The target is a Coat F domain protein from Bacillota.

Target sequence: MEMNTNNQGMQNNQGAKKLDSNNLKVLEDQLGYESLMNKKFATYADYCSDTELKNLCQQGAQKHKQHYNELLNYLNSHQ

Starting antibody Fv, with each chain numbered sequentially: VH: EVQLLESGGGLVQPGGSLRLSCAVSGISLSSLNINWVRQAPGKGLEWIGIIYASGKTKYATWAKGRFTISRDNSKNTVYLQMNSLRAEDTAVYYCARTSFTLGTGPEFDLWGQGTLVTVSS VL: DIQMTQSPSSVSASVGDRVTITCQSSPSEPFFDLSWYQQKPGKAPKLLIYEASTLQSGVPSRFSGSGSGTDFTLTISSLQPEDFATYYCGGLTFDPSPWTFGGGTKVEIK

Backbone model:
Amino acid sequence: MEMNTNNQGMQNNQGAKKLDSNNLKVLEDQLGYESLMNKKFATYADYCSDTELKNLCQQGAQKHKQHYNELLNYLNSHQ
Amino acid sequence: EVQLLESGGGLVQPGGSLRLSCAVSGISLSSLNINWVRQAPGKGLEWIGIIYASGKTKYATWAKGRFTISRDNSKNTVYLQMNSLRAEDTAVYYCARTSFTLGTGPEFDLWGQGTLVTVSS
Amino acid sequence: DIQMTQSPSSVSASVGDRVTITCQSSPSEPFFDLSWYQQKPGKAPKLLIYEASTLQSGVPSRFSGSGSGTDFTLTISSLQPEDFATYYCGGLTFDPSPWTFGGGTKVEIK
């Protein structure tokens, strides 16, 4: 069964180039979260004297930095 | 009982230098993170810097370049070297440990009693 | 730069009063590990509350902490004569330094 998306889609191709306000809000909130968690894990790594725990904190920091960069790339490609 | 004790305060002329000590007893310094915090007469608490167990240091922007924190684990002691002292550096100087190594967090759960530094012309 | 703004700077209250002290980040960025300290004249600060709301061992239950993110509150539910002191908030900040304190609140008892 095929809905005629062309009728619904009197599609605003401008919408495909730009995020709507809800999706932009979600993206902005997640960028802030990932940035903050990267900073928190990097800071906690400095407090750790145990080498294994320090390593885990550093790995956590890197994962949040990676997620931040992925979200930012998505944002930049939809501007 | 775990204790921190600051020493080395006193009267110093502007432009002078002074080294404060924070002696740790009852526990090994080797796994601790130690902060220096000061309080000018009638004023609030002002964070100076931290030395981590690793030996890495961080400082408040105003302290960088004039103040240096170091540690000597064999003497169970942390030091604050203060150079180019000014009247506004007159304060009680505290050392404080973070509770992170005891499994709670970065807050300051144990403070020394402080040592007074007076910078006076 | 992230600053902690503490309000009020002083309060004068009677024994039995409810006292509320606030601490707020500026700009609006979350603090982690927000803690409260009590300092009596001539003494070192003493940790009262950590992680915003957890009482340190030995602290009377009339003290409580609440809040999250950018806005935090210390409450003394029924002020006692021994509670006159200056109170500070403190927490992790990441820029330019890992730690900062609020400016303090002096609580005076009539």
């Amino acid at each position: 069964m095929e809905m005629n998306t062309n009728n619904q889609g009197m599609q605003n191709n401008q919408g495909a180039k730009k995020l709507d306000s809800n999706n932009l809000k979600v993206l902005e909130d997640q960028l802030g979260y990932e940035s903050l968690m990267n900073k928190k894990f990097a800071t906690y790594a400095d407090y750790c004297s145990d080498t294994e725990l320090k390593n885990l904190c550093q790995q956590g920091a890197q994962k949040h930095k990676q997620h931040y960069n992925e979200l930012l790339n998505y944002l930049n490609s939809h501007q | 009982e775990v204790q921190l004790l600051e020493s080395g305060g006193g009267l110093v002329q502007p432009g002078g230098s002074l080294r404060l000590s924070c002696a740790v007893s009852g526990i090994s310094l080797s796994s601790l993170n130690i902060n220096w915090v000061r309080q000018a007469p009638g004023k609030g608490l002002e964070w100076i810097g931290i030395i981590y167990a690793s030996g890495k240091t961080k400082y408040a922007t105003w302290a960088k370049g004039r103040f240096t924190i170091s540690r000597d684990n064999s003497k169970n002691t942390v030091y604050l070297q203060m150079n180019s002292l000014r009247a506004e550096d007159t304060a009680v100087y505290y050392c404080a440990r973070t509770s992170f190594t005891l499994g709670t967090g970065p807050e300051f759960d144990l403070w020394g009693q402080g040592t007074l530094v007076t910078v006076s012309s | 730069d992230i600053q902690m703004t503490q309000s009020p700077s002083s309060v004068s209250a009677s024994v039995g009063d409810r006292v509320t002290i606030t601490c707020q980040s500026s700009p609006s960025e979350p603090f982690f590990d927000l803690s409260w300290y009590q300092q009596k004249p001539g003494k070192a600060p003493k940790l009262l509350i950590y992680e915003a709301s957890t009482l340190q061992s030995g602290v009377p239950s009339r003290f409580s902490g609440s809040g999250s993110g950018t806005d935090f509150t210390l409450t003394i539910s029924s002020l006692q004569p021994e509670d006159f002191a200056t109170y500070y908030c403190g927490g992790l900040t990441f820029d330019p330094s890992p730690w900062t304190f609020g400016g303090g609140t002096k609580v005076e008892i009539k």

All structures are computed, and every statement about binding comes from a prediction for the interface rather than a measurement.

## Step 1: Two peripheral positions

Per the model, heavy-chain A53S with light-chain F31D probably lowers affinity for the target. Heavy-chain A53 only grazes target S49, and light-chain F31 has no steady partner. The variant cannot be placed reliably, and those sparse contacts do not explain why. The starting sequence remains the working design.

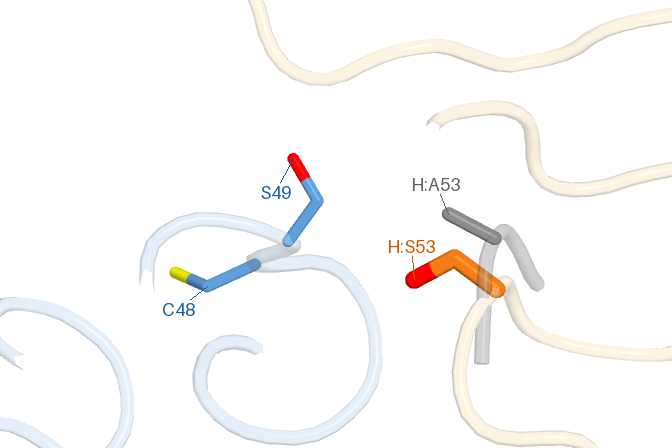
Heavy-chain A53S near target C48 and S49, with the old side chain in gray, the new one in orange and target residues in blue. Only one of the repeated predictions is pictured each time, with dashes for its possible hydrogen bonds; only those that persist from model to model count as bonds in the text.

## Step 2: Two added hydroxyls

In silico, heavy-chain A53S with light-chain F94Y should leave affinity about the same. The serine brushes target C48 as well as S49. The tyrosine lies against target L36, K39, K40 and T43 just as the phenylalanine does, which suggests that the ring does the work and the hydroxyl adds little. Neither edit is kept.

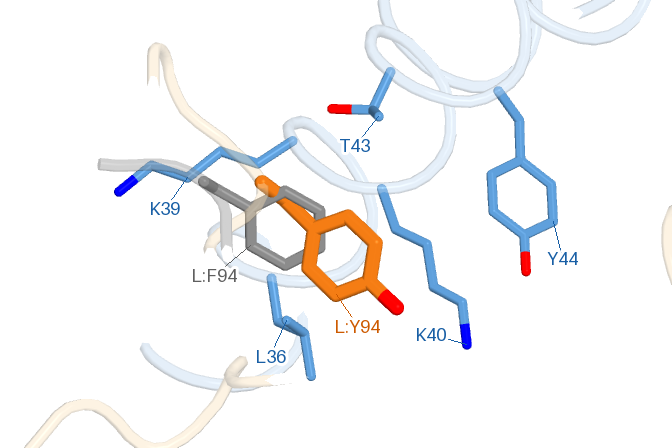
Light-chain F94Y beside target L36, K39, K40, T43 and Y44.

## Step 3: Neighbors in CDR-L1

Light-chain F32L/D33Q is predicted to weaken binding sharply. In the working design, light-chain F32 rests on target L36 and K40, and light-chain D33 hydrogen-bonds to target Y44. The variant has no dependable pose. Losing the flat ring and lengthening its polar neighbor may spoil the loop's fit against the helix, and both edits are dropped.

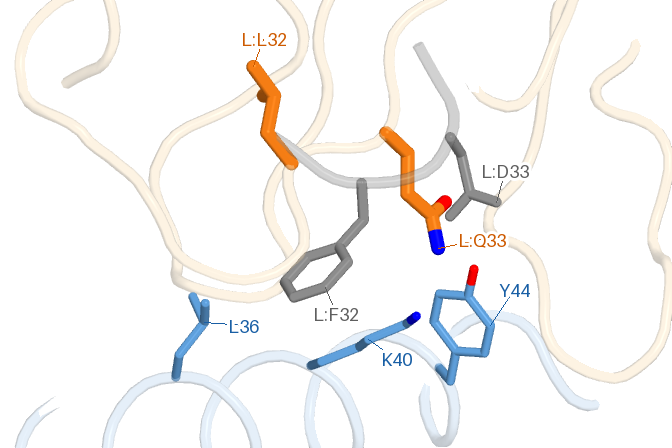
Light-chain F32L/D33Q laid onto the earlier pose, with target L36, K40 and Y44.

## Step 4: Three conservative exchanges

With heavy-chain S31T/A53S and light-chain F94Y, predicted affinity probably stays level with the working design. The threonine skims target S49 as the original serine does, and heavy-chain S53 again brushes target C48 and S49. Light-chain Y94 now packs only against target K39, while light-chain W99 gains a hydrogen bond to target Y47. These shifts may offset each other, and the working design is unchanged.

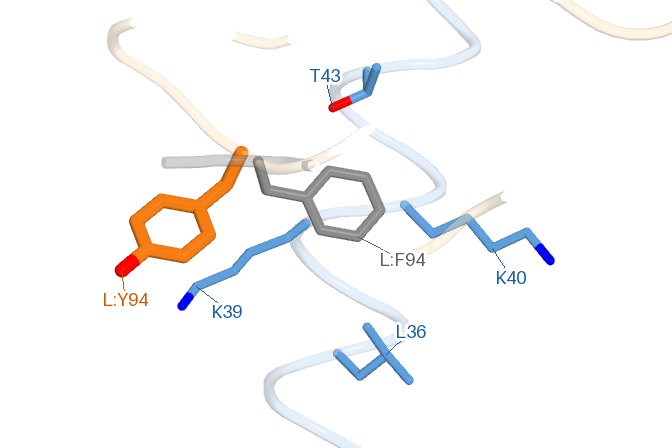
Light-chain F94Y with target L36, K39, K40 and T43.

## Step 5: Two heavy-chain rings

Per the model, heavy-chain Y52N/F100I probably lowers affinity a great deal. Heavy-chain Y52 lies against target D46 and Y47, and heavy-chain F100 against target Y44, Y47 and C48, so both rings help enclose Y47. Asparagine and isoleucine offer no comparable flat face, a plausible reason why no reliable complex emerges. The pair is set aside.

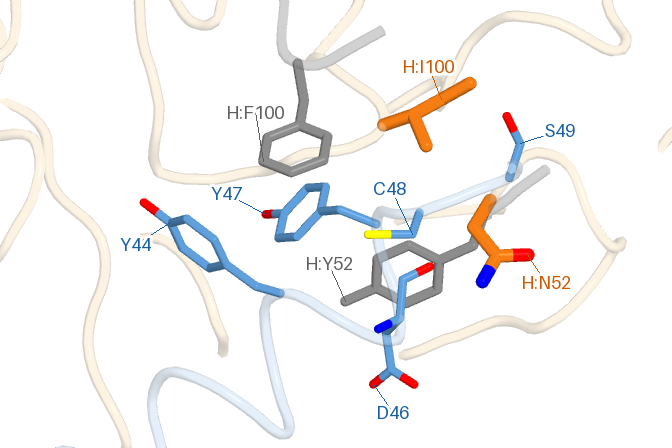
Heavy-chain Y52N/F100I laid onto the earlier pose, with target Y44, D46, Y47, C48 and S49.

## Step 6: CDR-H2 together with CDR-L1

In silico, heavy-chain Y52W with light-chain F32N/D33I should reduce affinity steeply. Tryptophan puts a larger ring against target D46 and Y47, asparagine removes the nonpolar cover on target L36 and K40, and isoleucine cannot hydrogen-bond to target Y44. The pose becomes uncertain, and any of the three could be responsible. None is retained.

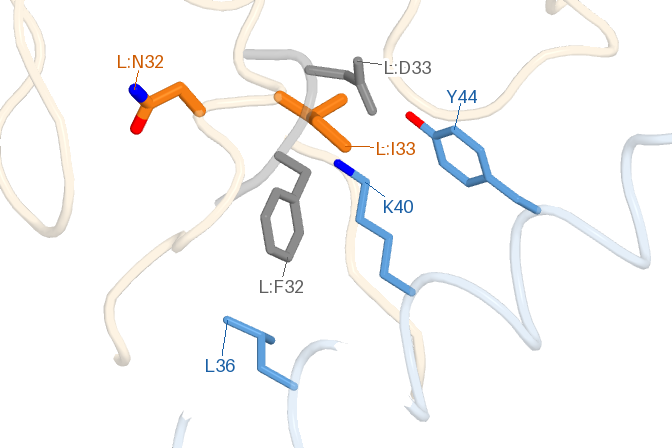
Light-chain F32N/D33I laid onto the earlier pose, with target L36, K40 and Y44.

## Step 7: Three contacts with one tyrosine

For heavy-chain Y52W/F100L/P106R, the prediction is much weaker binding. All three original residues press against target Y47, and the variant finds no convincing placement. One ring grows, another is lost, and a compact proline becomes long and charged, so the pocket probably no longer matches the tyrosine. The working design stands.

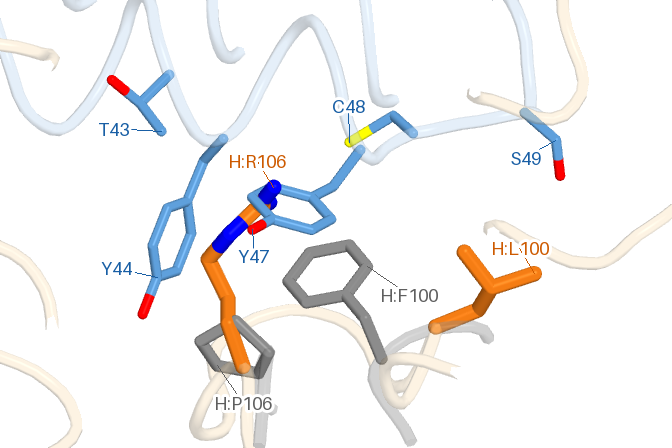
Heavy-chain F100L/P106R laid onto the earlier pose, with target T43, Y44, Y47, C48 and S49.

## Step 8: CDR-H1 and the flanks of CDR-H3

The heavy-chain S31T/T101S/F108I variant's predicted affinity probably rises above that of the working design. Heavy-chain position 31 still only skims target S49, and positions 101 and 108 make no steady target contact before or after.

The new packing appears elsewhere: heavy-chain L102 meets target L53, light-chain D33 rests on target Y44, and light-chain L92 reaches target T43. The edits may act indirectly by adjusting how CDR-H3 sits, though none can be credited alone. All three enter the working design.

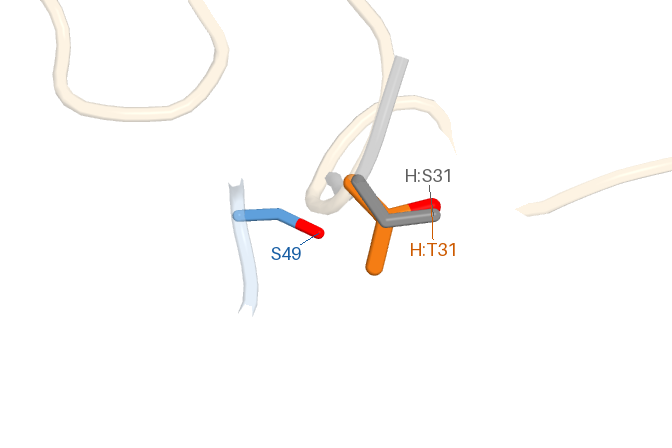
Heavy-chain S31T beside target S49.

## Step 9: Larger side chains beside target Y47

Per the model, heavy-chain I50W/T98L probably cuts affinity severely. Heavy-chain I50 and T98 already touch target Y47, and both replacements are larger and lack a branch next to the backbone. No trustworthy pose remains, plausibly because the added bulk occupies space the tyrosine needs. Both edits are discarded.

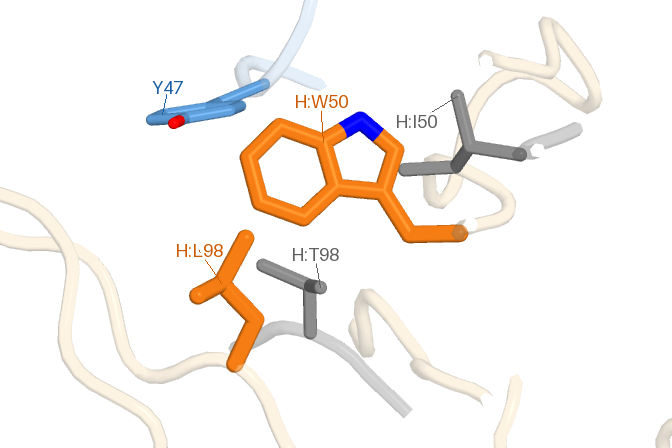
Heavy-chain I50W/T98L around target Y47.

## Step 10: Smaller side chains beside target Y47

In silico, heavy-chain Y52G/F100V should lower affinity greatly. Glycine removes the side chain that covers target D46 and Y47, and valine is much shorter than the ring spanning target Y44, Y47 and C48. The complex cannot be modelled with confidence. As in step 5, the pocket seems to need at least one of these rings, and the working design keeps both.

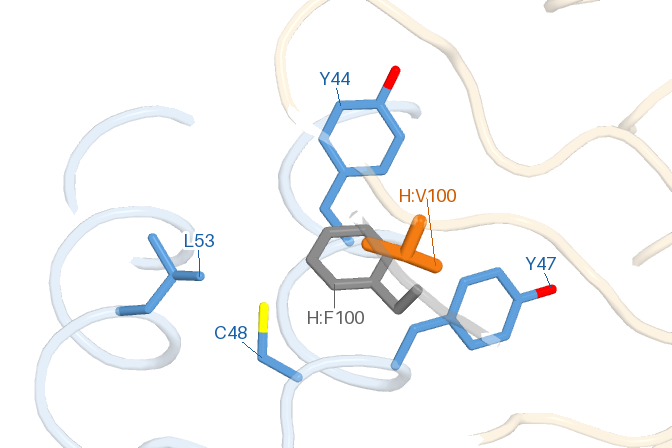
Heavy-chain F100V with target Y44, Y47, C48 and L53.

## Step 11: An acid and a proline

Light-chain D33E/P96G is expected to weaken binding markedly. Light-chain D33 both hydrogen-bonds to and rests on target Y44, whereas light-chain P96 has no steady target contact. The variant lacks a settled pose. Glutamate preserves the charge but may be too long for the space, and glycine may loosen CDR-L3. Neither is carried forward.

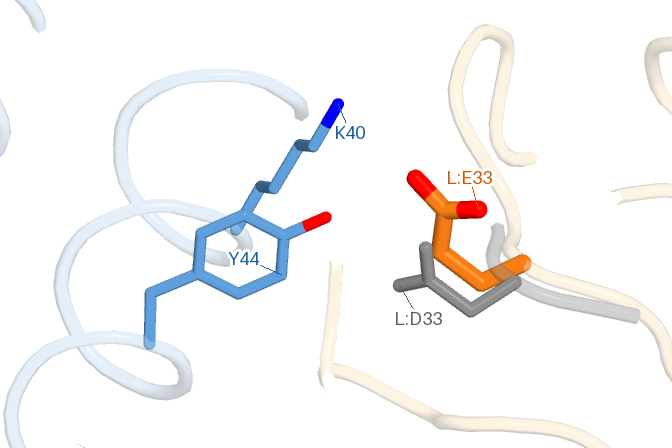
Light-chain D33E laid onto the earlier pose, with target K40 and Y44.

## Step 12: A cation and a leucine

The heavy-chain Y52R/G105L variant's computed affinity probably sinks far below the working design's. Arginine could in principle pair with target D46, but it gives up the tyrosine's fit against D46 and Y47. Heavy-chain G105 lightly touches target Y44, and a side chain there may crowd the interface or strain the loop. No reliable pose is found, and the edits are dropped.

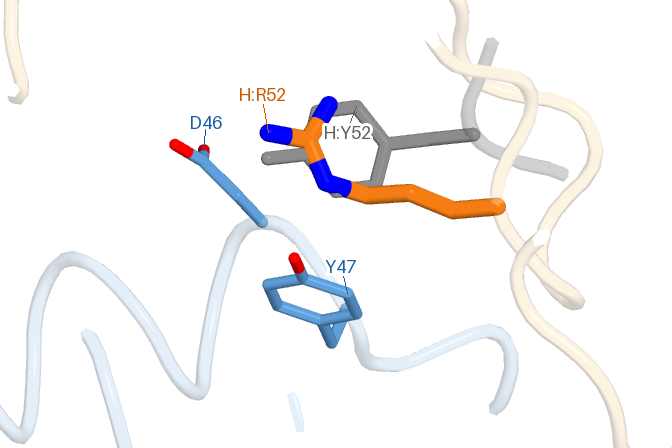
Heavy-chain Y52R beside target D46 and Y47.

## Step 13: Exchanging hydroxyls

Per the model, heavy-chain A53S/T98V probably boosts affinity. The serine brushes target C48 and S49, while the valine packs against target Y47 as the threonine does. Valine keeps threonine's shape but trades its hydroxyl for a methyl, which should suit an aromatic neighbor. A53S brings no net gain in steps 2 and 4, so T98V is the likelier contributor, although it is not tested alone.

The light chain also shifts. Its F94 gains packing on target Y44, and its D95 meets target K39 and forms a salt bridge. Light-chain D33 and L92 lose their contacts with target Y44, so the D33 hydrogen bond appears dispensable. Both edits join the working design.

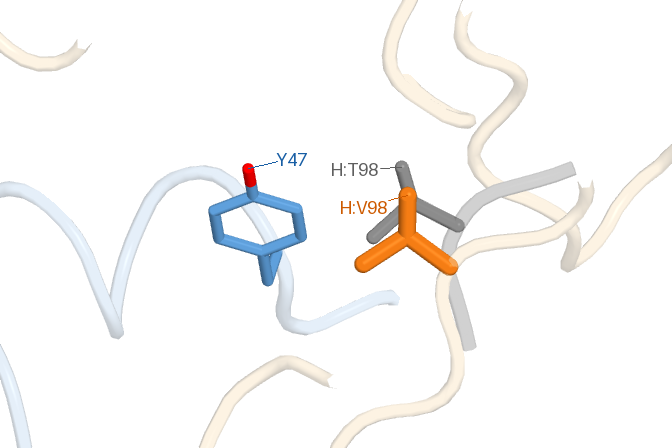
Heavy-chain T98V beside target Y47.

## Step 14: Aliphatic residues in three loops

In silico, heavy-chain G105I with light-chain P30V/F94L should lower affinity substantially. Heavy-chain G105 sits near target Y44, light-chain P30 lies on target L36, and light-chain F94 spans target K39, K40, T43 and Y44. The variant has no dependable placement. Filling the glycine position, removing the proline's constraint or losing the broad ring could each disturb the fit. None is adopted.

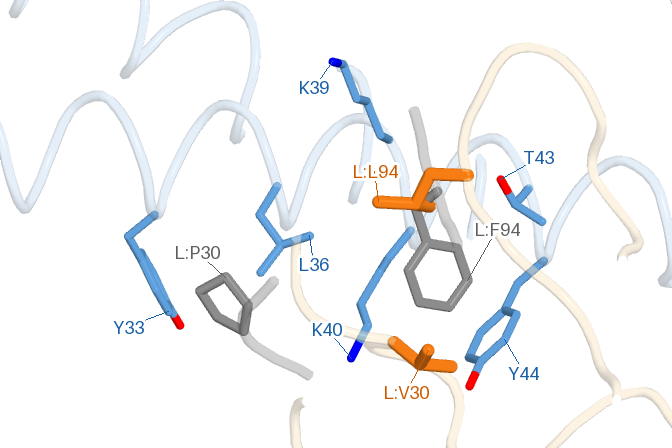
Light-chain P30V/F94L with target Y33, L36, K39, K40, T43 and Y44.

## Step 15: Both CDR3 loops

Heavy-chain P106R with light-chain W99F is predicted to weaken binding greatly. Heavy-chain P106 nestles against target Y44 and Y47, and light-chain W99 hydrogen-bonds to Y47. Arginine brings bulk and charge between aromatic rings, as in step 7, and phenylalanine lacks tryptophan's ring NH donor. Either could account for the loss of a clear pose, and the working design stays as it is.

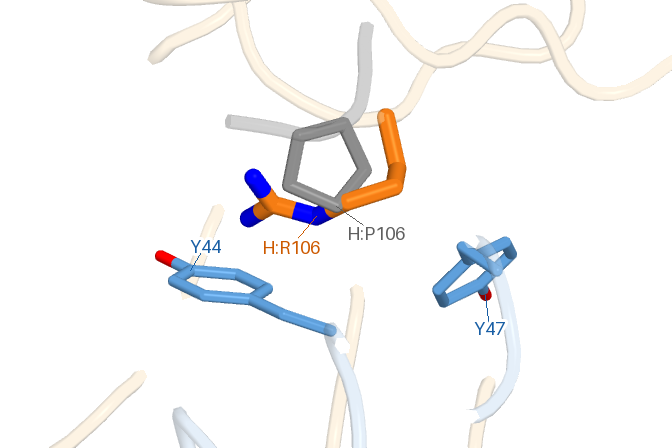
Heavy-chain P106R beside target Y44 and Y47.

## Step 16: CDR-L1 and CDR-L3

The light-chain F31D/P98L variant's predicted affinity probably exceeds the working design's. By now, light-chain F31 lies against target Y33, L36, M37 and K40, and aspartate trades this packing for a salt bridge to K40. Light-chain position 98 has no steady target contact either way. Light-chain S97 gains packing on target T43, while heavy-chain K58 loses its salt bridge to target D46.

F31D is also part of the less favorable variant in step 1, so any benefit from the charge pair seems to depend on context, perhaps on P98L or the intervening heavy-chain edits. Both edits are kept.

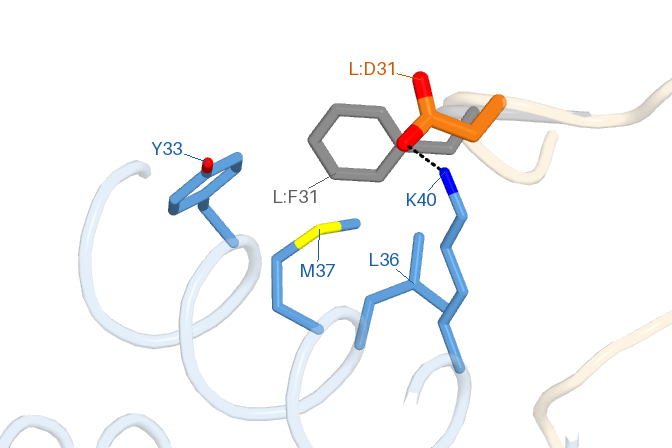
Light-chain F31D with target Y33, L36, M37 and K40.

## Step 17: Two positions in CDR-L3

Per the model, light-chain L92P/S97F probably lowers affinity by a wide margin. Proline gives up the leucine's contact with target Y47. Phenylalanine still touches target T43 but cannot make the serine's hydrogen bond to it.

Heavy-chain F100 also loses target C48, heavy-chain L102 loses target Y44, and light-chain D31 loses its salt bridge to target K40. This suggests that CDR-L3 helps seat the whole interface. The edits are not kept.

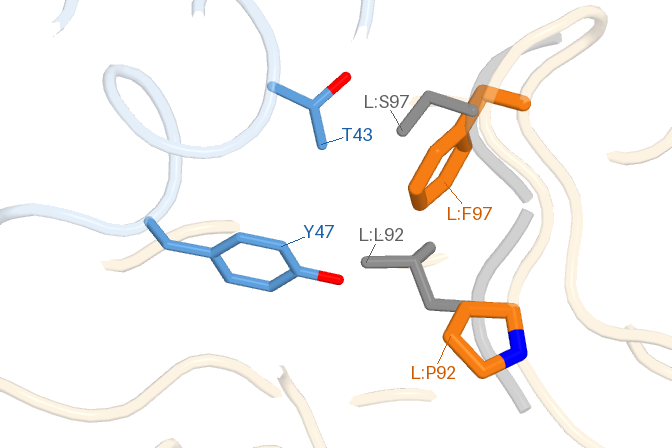
Light-chain L92P/S97F with target T43 and Y47.

## The resulting design

The best design overall comes from step 16 and carries heavy-chain S31T/A53S/T98V/T101S/F108I and light-chain F31D/P98L. It is predicted to bind far better than the start, with moderate confidence in the modelled interface.

Final sequence: VH: EVQLLESGGGLVQPGGSLRLSCAVSGISLSTLNINWVRQAPGKGLEWIGIIYSSGKTKYATWAKGRFTISRDNSKNTVYLQMNSLRAEDTAVYYCARVSFSLGTGPEIDLWGQGTLVTVSS VL: DIQMTQSPSSVSASVGDRVTITCQSSPSEPDFDLSWYQQKPGKAPKLLIYEASTLQSGVPSRFSGSGSGTDFTLTISSLQPEDFATYYCGGLTFDPSLWTFGGGTKVEIK

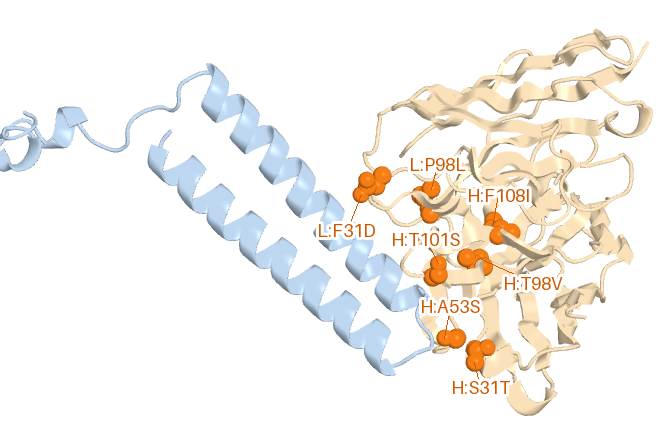
The final complex, with the target in pale blue, the binder in pale orange and side chains that differ from the start as orange spheres.

## What the target asks of a binder

The predictions favor a close-fitting, largely nonpolar pocket around target Y47. Its lining combines aromatic heavy-chain Y52 and F100 with compact heavy-chain I50, V98 and P106, plus light-chain L92. Heavy-chain N33 hydrogen-bonds to that tyrosine's backbone, and light-chain W99 supplies a second hydrogen bond to the residue.

Along the neighboring helix, they favor nonpolar cover: heavy-chain F100, L102 and P106 on target Y44, an aromatic ring at light-chain 94 over target K40, T43 and Y44, and light-chain P30 on target L36. Polar partners complete the rim, with heavy-chain K56 paired to target D46, light-chain D31 to target K40, and the small hydroxyl side chain of light-chain S97 to target T43.

The predictions disfavor replacing the pocket's rings, adding bulk or charge within it, filling heavy-chain G105, or altering light-chain F32 and D33. Because every edit is tested in combination, these cautions apply more firmly to regions than to single residues. The favored route preserves the pocket's shape and adjusts the loops around it.